The target is a MoaD/ThiS family protein from a Candidatus Lokiarchaeota archaeon.

Target sequence: MNIHTDPINSIRRLDMPKVRMKLLNMFRIDLGKKEVEYEGETMRDIISQFVEEHKDKIKPKLLDDGLLREENIILLNGRDIKYLDEYDTKVKEGDEIHLSIALGGG

The starting design is a helical minibinder of 71 residues: SREKRELDSLHEQAKAAETVDELLPILEQFDDVQIRMMKKGMPITKSDRGKMSFAIRKTLRFNKEEALADQ

Predicted complex (target, then binder):
């Protein structure tokens, strides 16, 4: 019978949820991308990777300590993370994120 | 212009949307039109972008009340 002896280190990154992030408004316009993809376990993991990768194209006023300011619209499967656990919200494989700019941002 | 009429139509659709799921494709189409305008050298305005931000915040506020009522 098959005995599972596979060491954990052989599948480390492959076990993490993959999440699609769809960019709207000035995020889409400024980055020139409709969609990006990241792996991570929490919204913090996903958003921090997005910010790190694109920080030179994101207006500094939208950022806060390597994440996005709370005024931005951050949706997980259509729900604002302000009504979830914010950046501590866990993500699942195949989840979808939408990002849009804060109201009134110049 | 045709693009301006498209933006106005999408703005009206966004105001009529009742759920975030209905609204998201409208927002994507709005961005599609603005990108086409930019490629043609046409001006795009902060006012138009602000209208979409208002639309999504209004819809989120409406859905917040429904989500809380489910608890």
């Amino acid at each position: 019978m098959n005995i599972h002896t596979d060491p954990i280190n052989s599948i480390r990154r492959l076990d993490m949820p993959k999440v699609r992030m769809k960019l709207l408004n000035m995020f889409r316009i400024d980055l020139g991308k409709k969609e990006v993809e990241y792996e991570g376990e929490t919204m913090r993991d996903i958003i921090s990777q997005f910010v790190e990768e694109h920080k030179d194209k994101i207006k500094p006023k939208l950022l806060d300590d390597g994440l996005l300011r709370e005024e931005n619209i951050i949706l997980l499967n259509g729900r604002d993370i302000k009504y979830l656990d914010e950046y501590d919200t866990k993500v699942k494989e195949g989840d979808e994120i939408h990002l849009s700019i804060a109201l009134g941002g110049g | 212009s045709r693009e301006k009429r498209e933006l106005d139509s999408l703005h009206e659709q966004a105001k009529a949307a009742e759920t975030v799921d209905e609204l998201l494709p409208i927002l994507e189409q709005f961005d599609d039109v603005q990108i086409r305008m930019m490629k043609k050298g046409m001006p795009i305005t902060k006012s138009d972008r602000g209208k979409m931000s208002f639309a999504i915040r209004k819809t989120l506020r409406f859905n917040k009340e429904e989500a809380l009522a489910d608890q």

The target's site includes strand residues K22, L24, I73, L75, H98 and S100, helical residues R28, I29, Y83 and L84, and loops carrying N25, G78 to D80 and I101 to L103. The binder faces it with helices 2 and 3.

None of these binders has been made or assayed, so all structures and outcomes are predictions. Mutations are always in the binder, and each variant is built on and compared with the incumbent, the best design so far.

## Variant 1

V20Q/S53A/E66L ranks better than the start and becomes the incumbent. On helix 2, Q20 keeps valine's contact with target G78 and adds a hydrogen bond to its backbone. On helix 3, A53 lies against target L103 as serine did, while L66 meets target R79, where glutamate had no stable contact.

The pose also shifts: binder E28 gains a salt bridge to target K22, and binder R49 and R57 lose hydrogen bonds. No single mutation can take the credit.

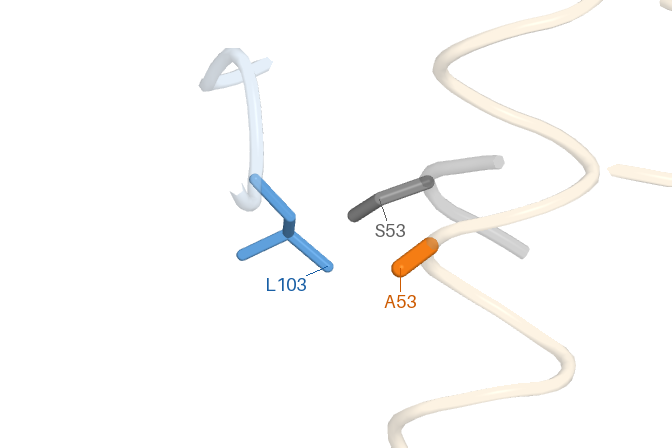
S53A beside target L103, with the old binder laid onto the new pose, the old side chain gray, the new one orange and the target blue. Here and below, any dashes link polar atoms that lie close in one sampled model; the description keeps to bonds found in a majority of the models.

## Variant 2

Q20V/M38E/L66E ranks far worse. V20 gives up the hydrogen bond to target G78, and neither glutamate holds its predecessor's contact, M38 with target I29 or L66 with target R79. The salt bridge to target K22 also disappears. These losses plausibly add up, though their shares are unknown.

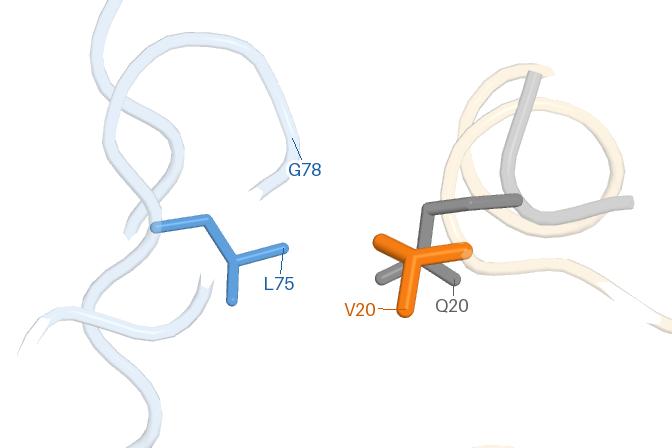
Q20V with target L75 and G78.

## Variant 3

I56Q is predicted to bind more tightly and is carried forward. Isoleucine on helix 3 rests against target I73 and L103. Glutamine keeps both, reaches target A102 and hydrogen-bonds to the backbone of target I101 and L103. Its amide probably satisfies polar loop atoms that a hydrocarbon cannot. Binder N63 also gains hydrogen bonds to the backbone of target G78 and D80.

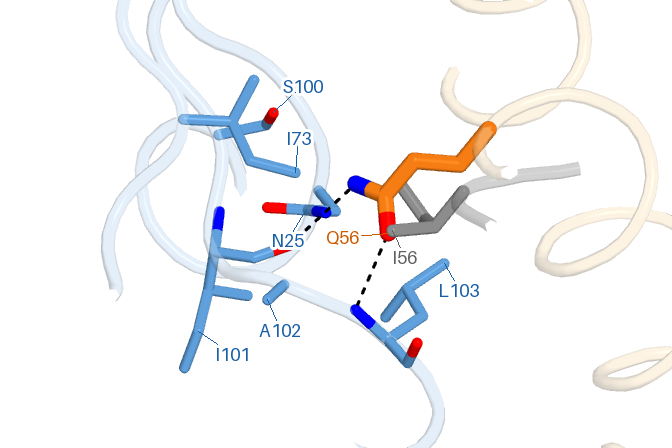
I56Q with target I73 and S100 to L103.

## Variant 4

D70N leaves the ranking about where it is and is not kept. The salt bridge from the end of helix 3 to target R79 gives way to a glancing contact, suggesting that this charge pair adds little by itself.

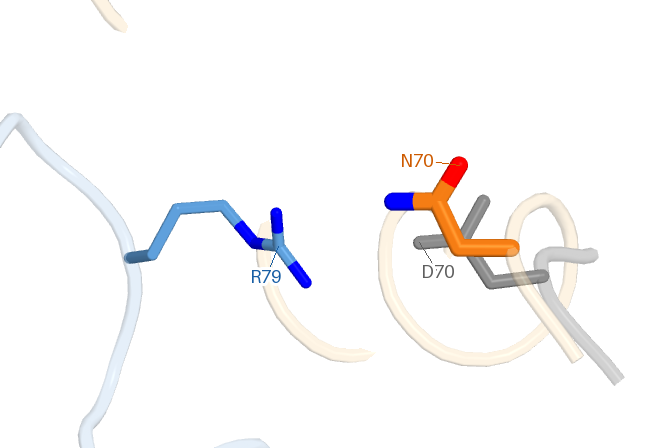
D70N beside target R79.

## Variant 5

With Q56Y, the design is predicted to bind more weakly. Tyrosine contacts target L24 and L103 but loses target I73, A102 and the hydrogen bonds to the loop backbone. The ring apparently cannot substitute for a well-placed amide, and Q56 stays.

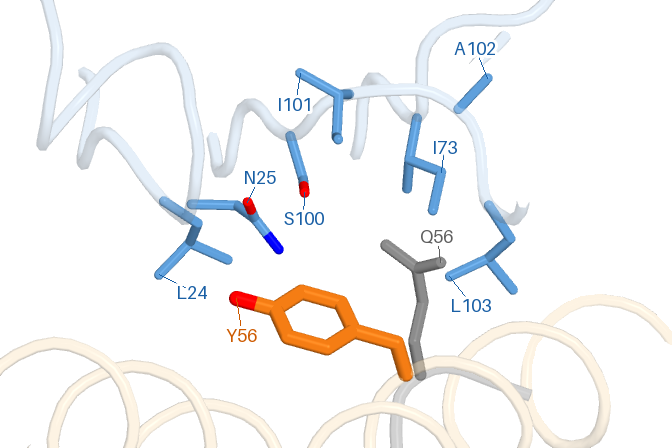
Q56Y with target L24, I73 and S100 to L103.

## Variant 6

D32A/Q56I/K64A ranks far worse. In the incumbent, D32 pairs with target R28, Q56 bonds to the target's loop backbone, and K64 grazes target Y83. The variant cannot be placed reliably on the target, so its contacts are unknown. Undoing I56Q probably contributes, but the effects cannot be separated here.

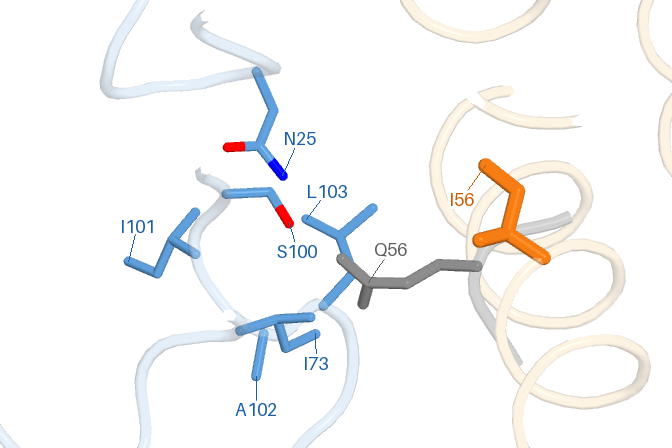
Q56I near target I73, I101 and L103, with the variant laid onto the incumbent's pose.

## Variant 7

M52L ranks worse and is dropped. Methionine on helix 3 only brushes target L103, whereas leucine settles against it. The contacts do not explain the decline.

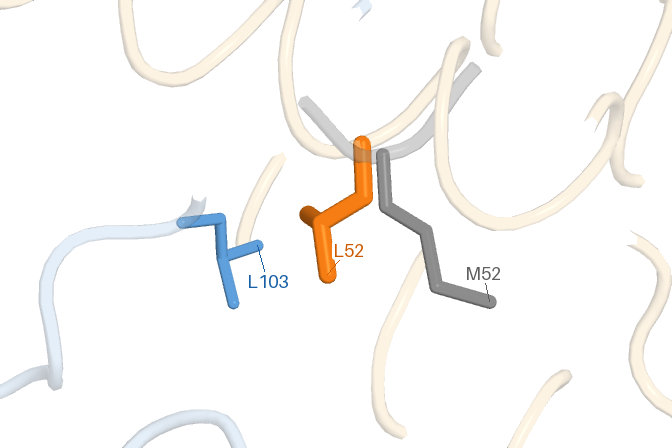
M52L beside target L103.

## Variant 8

E28M makes no appreciable difference to the ranking, so E28 remains. Methionine on helix 2 loses the salt bridge to target K22 and the hydrogen bond to target H98, but lies against target K22 and L24. Nonpolar contact, along with small rearrangements elsewhere, may offset the polar losses.

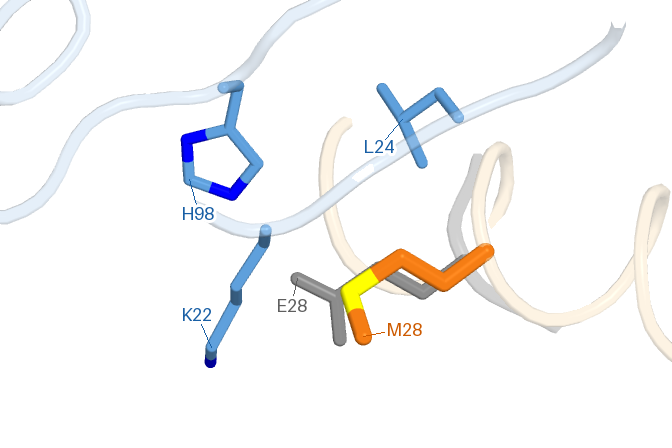
E28M with target K22, L24 and H98.

## Variant 9

D32A alone ranks level with the incumbent and is not adopted. Helix 2 loses its salt bridge to target R28, while binder Q34 picks up target I29 and binder Q56 bonds to target S100. The bridge seems dispensable, and D32A by itself does not account for variant 6.

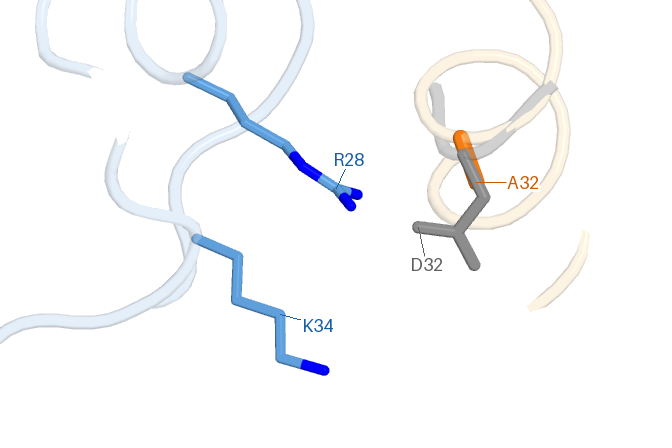
D32A with target R28 and K34.

## Variant 10

For A53R, predicted binding is essentially unchanged. Alanine hardly reaches target L103, while arginine lies along target L103 and G105 and hydrogen-bonds to the backbone of target G104. The cost of ordering a long side chain against a glycine-rich tail may cancel the gain. A53 stays.

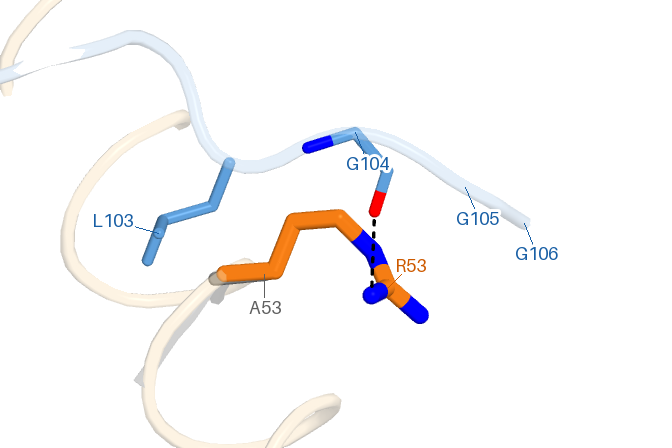
A53R with target L103 to G106.

## Variant 11

Q56V ranks worse than the incumbent. Valine retains only target L103, losing target I73, A102 and the backbone hydrogen bonds. Small and large replacements now both fall short, which points to glutamine's hydrogen bonding more than to size.

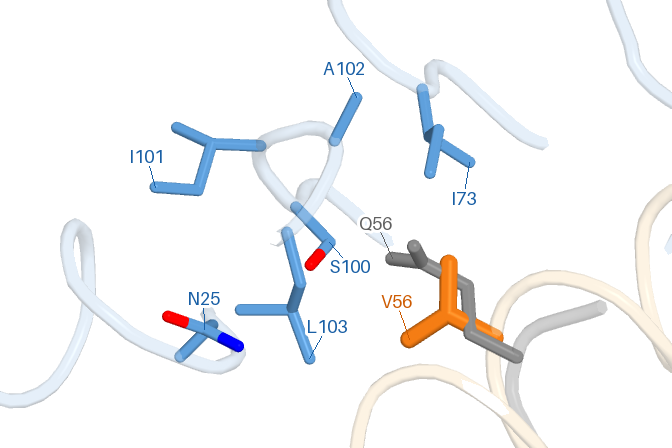
Q56V with target I73 and S100 to L103.

## Variant 12

N63A is predicted to bind more tightly and becomes the incumbent. Asparagine on helix 3 hydrogen-bonds to the backbone of target G78 and D80. Alanine gives up those side-chain bonds but still contacts target R79 and D80, and its own backbone now bonds to that of D80.

A turn further along, binder A67 gains target R79 and L84, and binder Q56 adds a bond to target S100. The smaller side chain probably lets the helix sit closer to the loop.

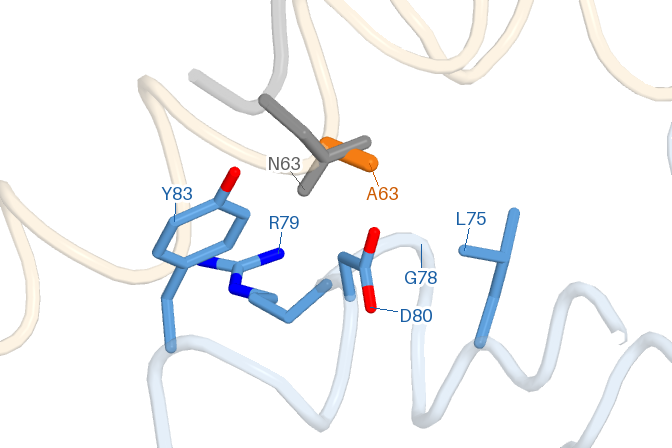
N63A with target G78, R79 and D80.

## Variant 13

M38V ranks about the same and is left behind. The shorter valine on helix 2 loses methionine's contact with target I29, apparently at little cost. Losing that contact is therefore unlikely to explain variant 2 alone, although glutamate also introduces a charge there.

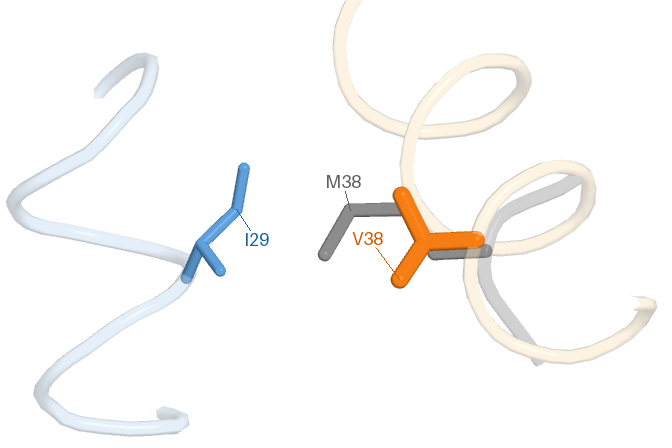
M38V beside target I29.

## Variant 14

L27M/Q56I/A63N is predicted to bind more weakly. M27 touches target L24 as leucine does. I56 keeps only target L103, and N63 trades the main-chain bond with target D80 for side-chain bonds. The bond to target G78 from binder Q20 and the bridge to target K22 also go. Reversing two favorable mutations is the likely cause, and the effect of L27M is unresolved.

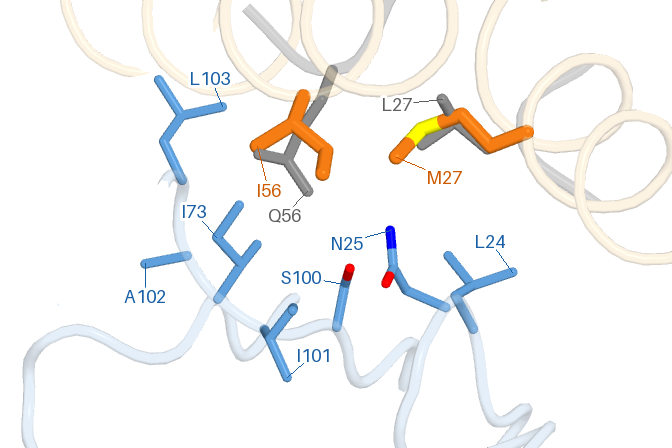
Q56I and L27M with target L24, I73 and S100 to L103.

## Variant 15

L24T/L66Y/D70Y ranks far worse. T24 still meets target H98 and Y66 still meets target R79, but Y70 loses aspartate's hold on R79. Elsewhere, binder Q20 loses its bond to target G78, binder E28 its bridge to target K22, and binder Q56 its contact with target I73. Since D70N is tolerated, a wider disturbance of the fit seems likelier than the lost charge alone.

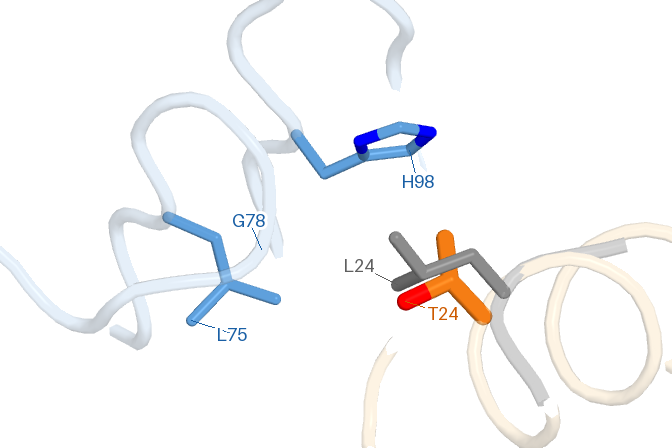
L24T with target L75, G78 and H98.

## Variant 16

With A63R, the binder is predicted to bind far more weakly. Arginine forms a salt bridge with target D80 but comes close to the positive target K82. The main-chain bond to D80 is lost, as are binder A67's contacts with target R79 and L84 and binder Q56's bond to target L103. Bulk and repulsion plausibly outweigh the new charge pair.

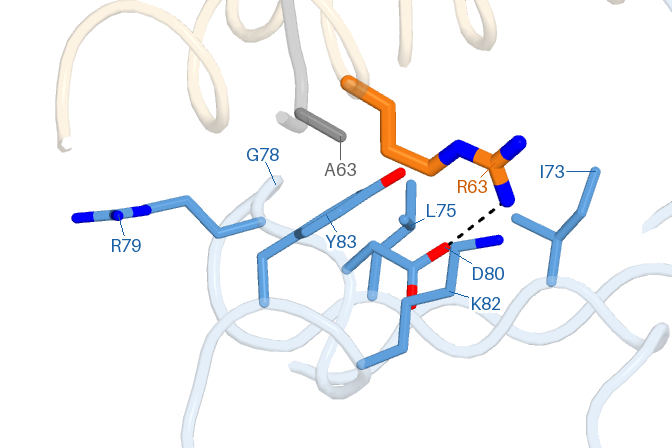
A63R with target R79, D80 and K82.

## Variant 17

A63T/L66D/D70Q ranks worse. D66 replaces leucine's packing against target R79 with a salt bridge, and Q70 replaces aspartate's bridge to it with a hydrogen bond. T63 touches target L75 in place of R79 and D80, and binder A67 again loses target R79 and L84. Branched threonine may hold the helix off the loop, though its effect is not isolated.

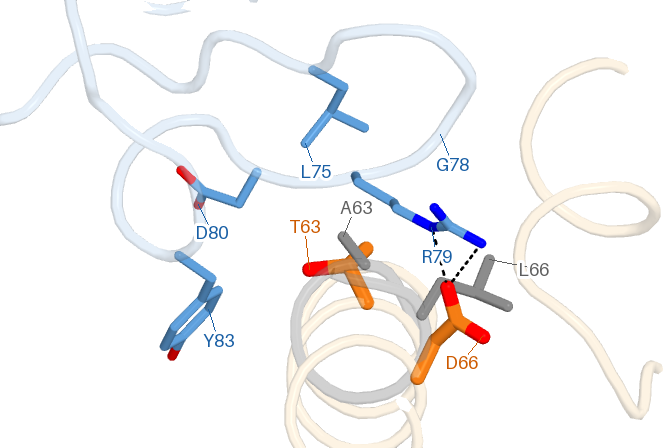
A63T and L66D with target L75, R79 and D80.

## Variant 18

D32E ranks on a par with the incumbent, which stays. Glutamate preserves the charge but only skims target R28 and K34, again suggesting that aspartate's salt bridge to R28 matters little.

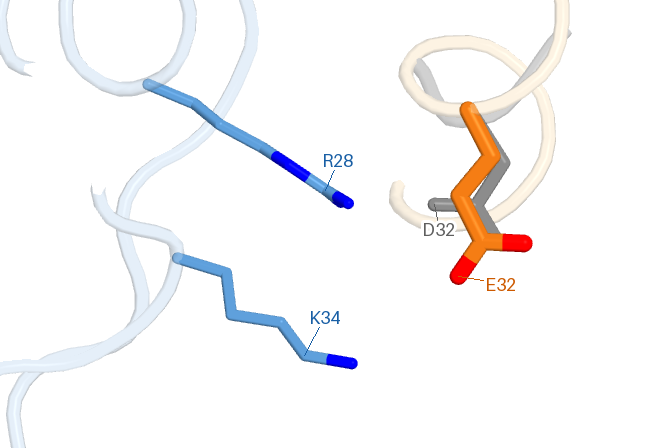
D32E with target R28 and K34.

## Variant 19

D32M brings no clear change in predicted binding and is not kept. The salt bridge to target R28 fades to a light touch, and binder Q34 gains target I29, as with alanine and glutamate. Position 32 appears tolerant of both size and charge.

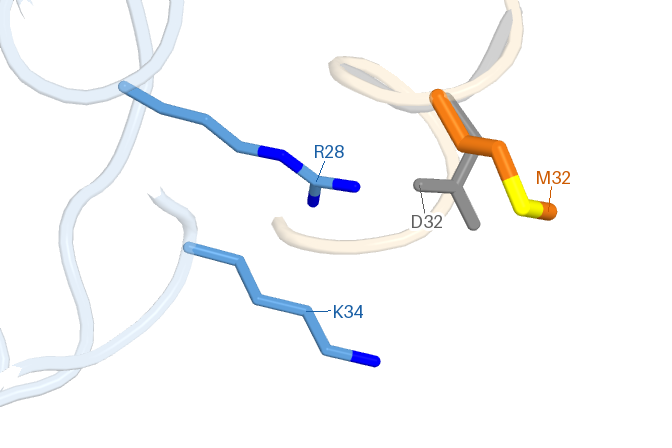
D32M with target R28 and K34.

## The final design

The overall best is variant 12, which carries V20Q/S53A/I56Q/N63A/E66L. It ranks far better than the start, and its interface is predicted with confidence.

Final sequence: SREKRELDSLHEQAKAAETQDELLPILEQFDDVQIRMMKKGMPITKSDRGKMAFAQRKTLRFAKELALADQ

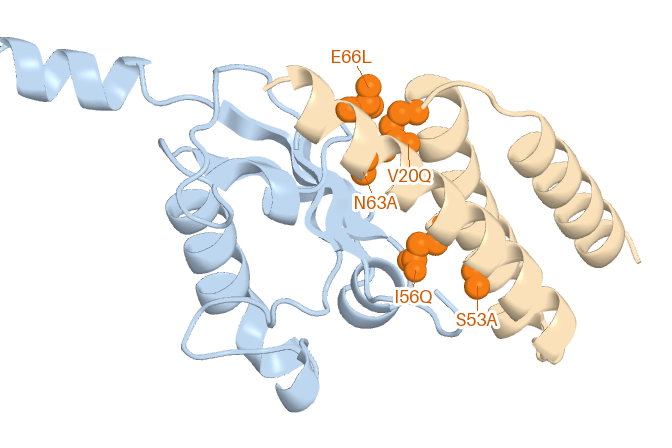
The final complex, with the target pale blue, the binder pale orange and side chains that differ from the start as orange spheres.

## What the target favors

The predictions most clearly favor a binder whose helix 3 engages the backbone of the target's loops. At binder position 56 they prefer glutamine, which lies against target I73 and L103 while bonding to target S100 and the backbone of I101 and L103. At position 63 they prefer alanine, which seems to leave room for a main-chain bond to target D80 and for binder A67 to reach target R79 and L84.

Binder Q20 at target G78, L24 at target H98 and L66 at target R79 belong to the favored arrangement, but the evidence for them comes only from combined mutations. Binder positions 28, 32, 38, 53 and 70 tolerate the single substitutions tried, and none of the salt bridges removed individually appears essential.

The predictions disfavor isoleucine, valine or tyrosine at binder position 56, larger residues at 63, especially arginine, and leucine at 52. An added salt bridge or packing contact is not expected to help if it costs the close fit to the target's loops.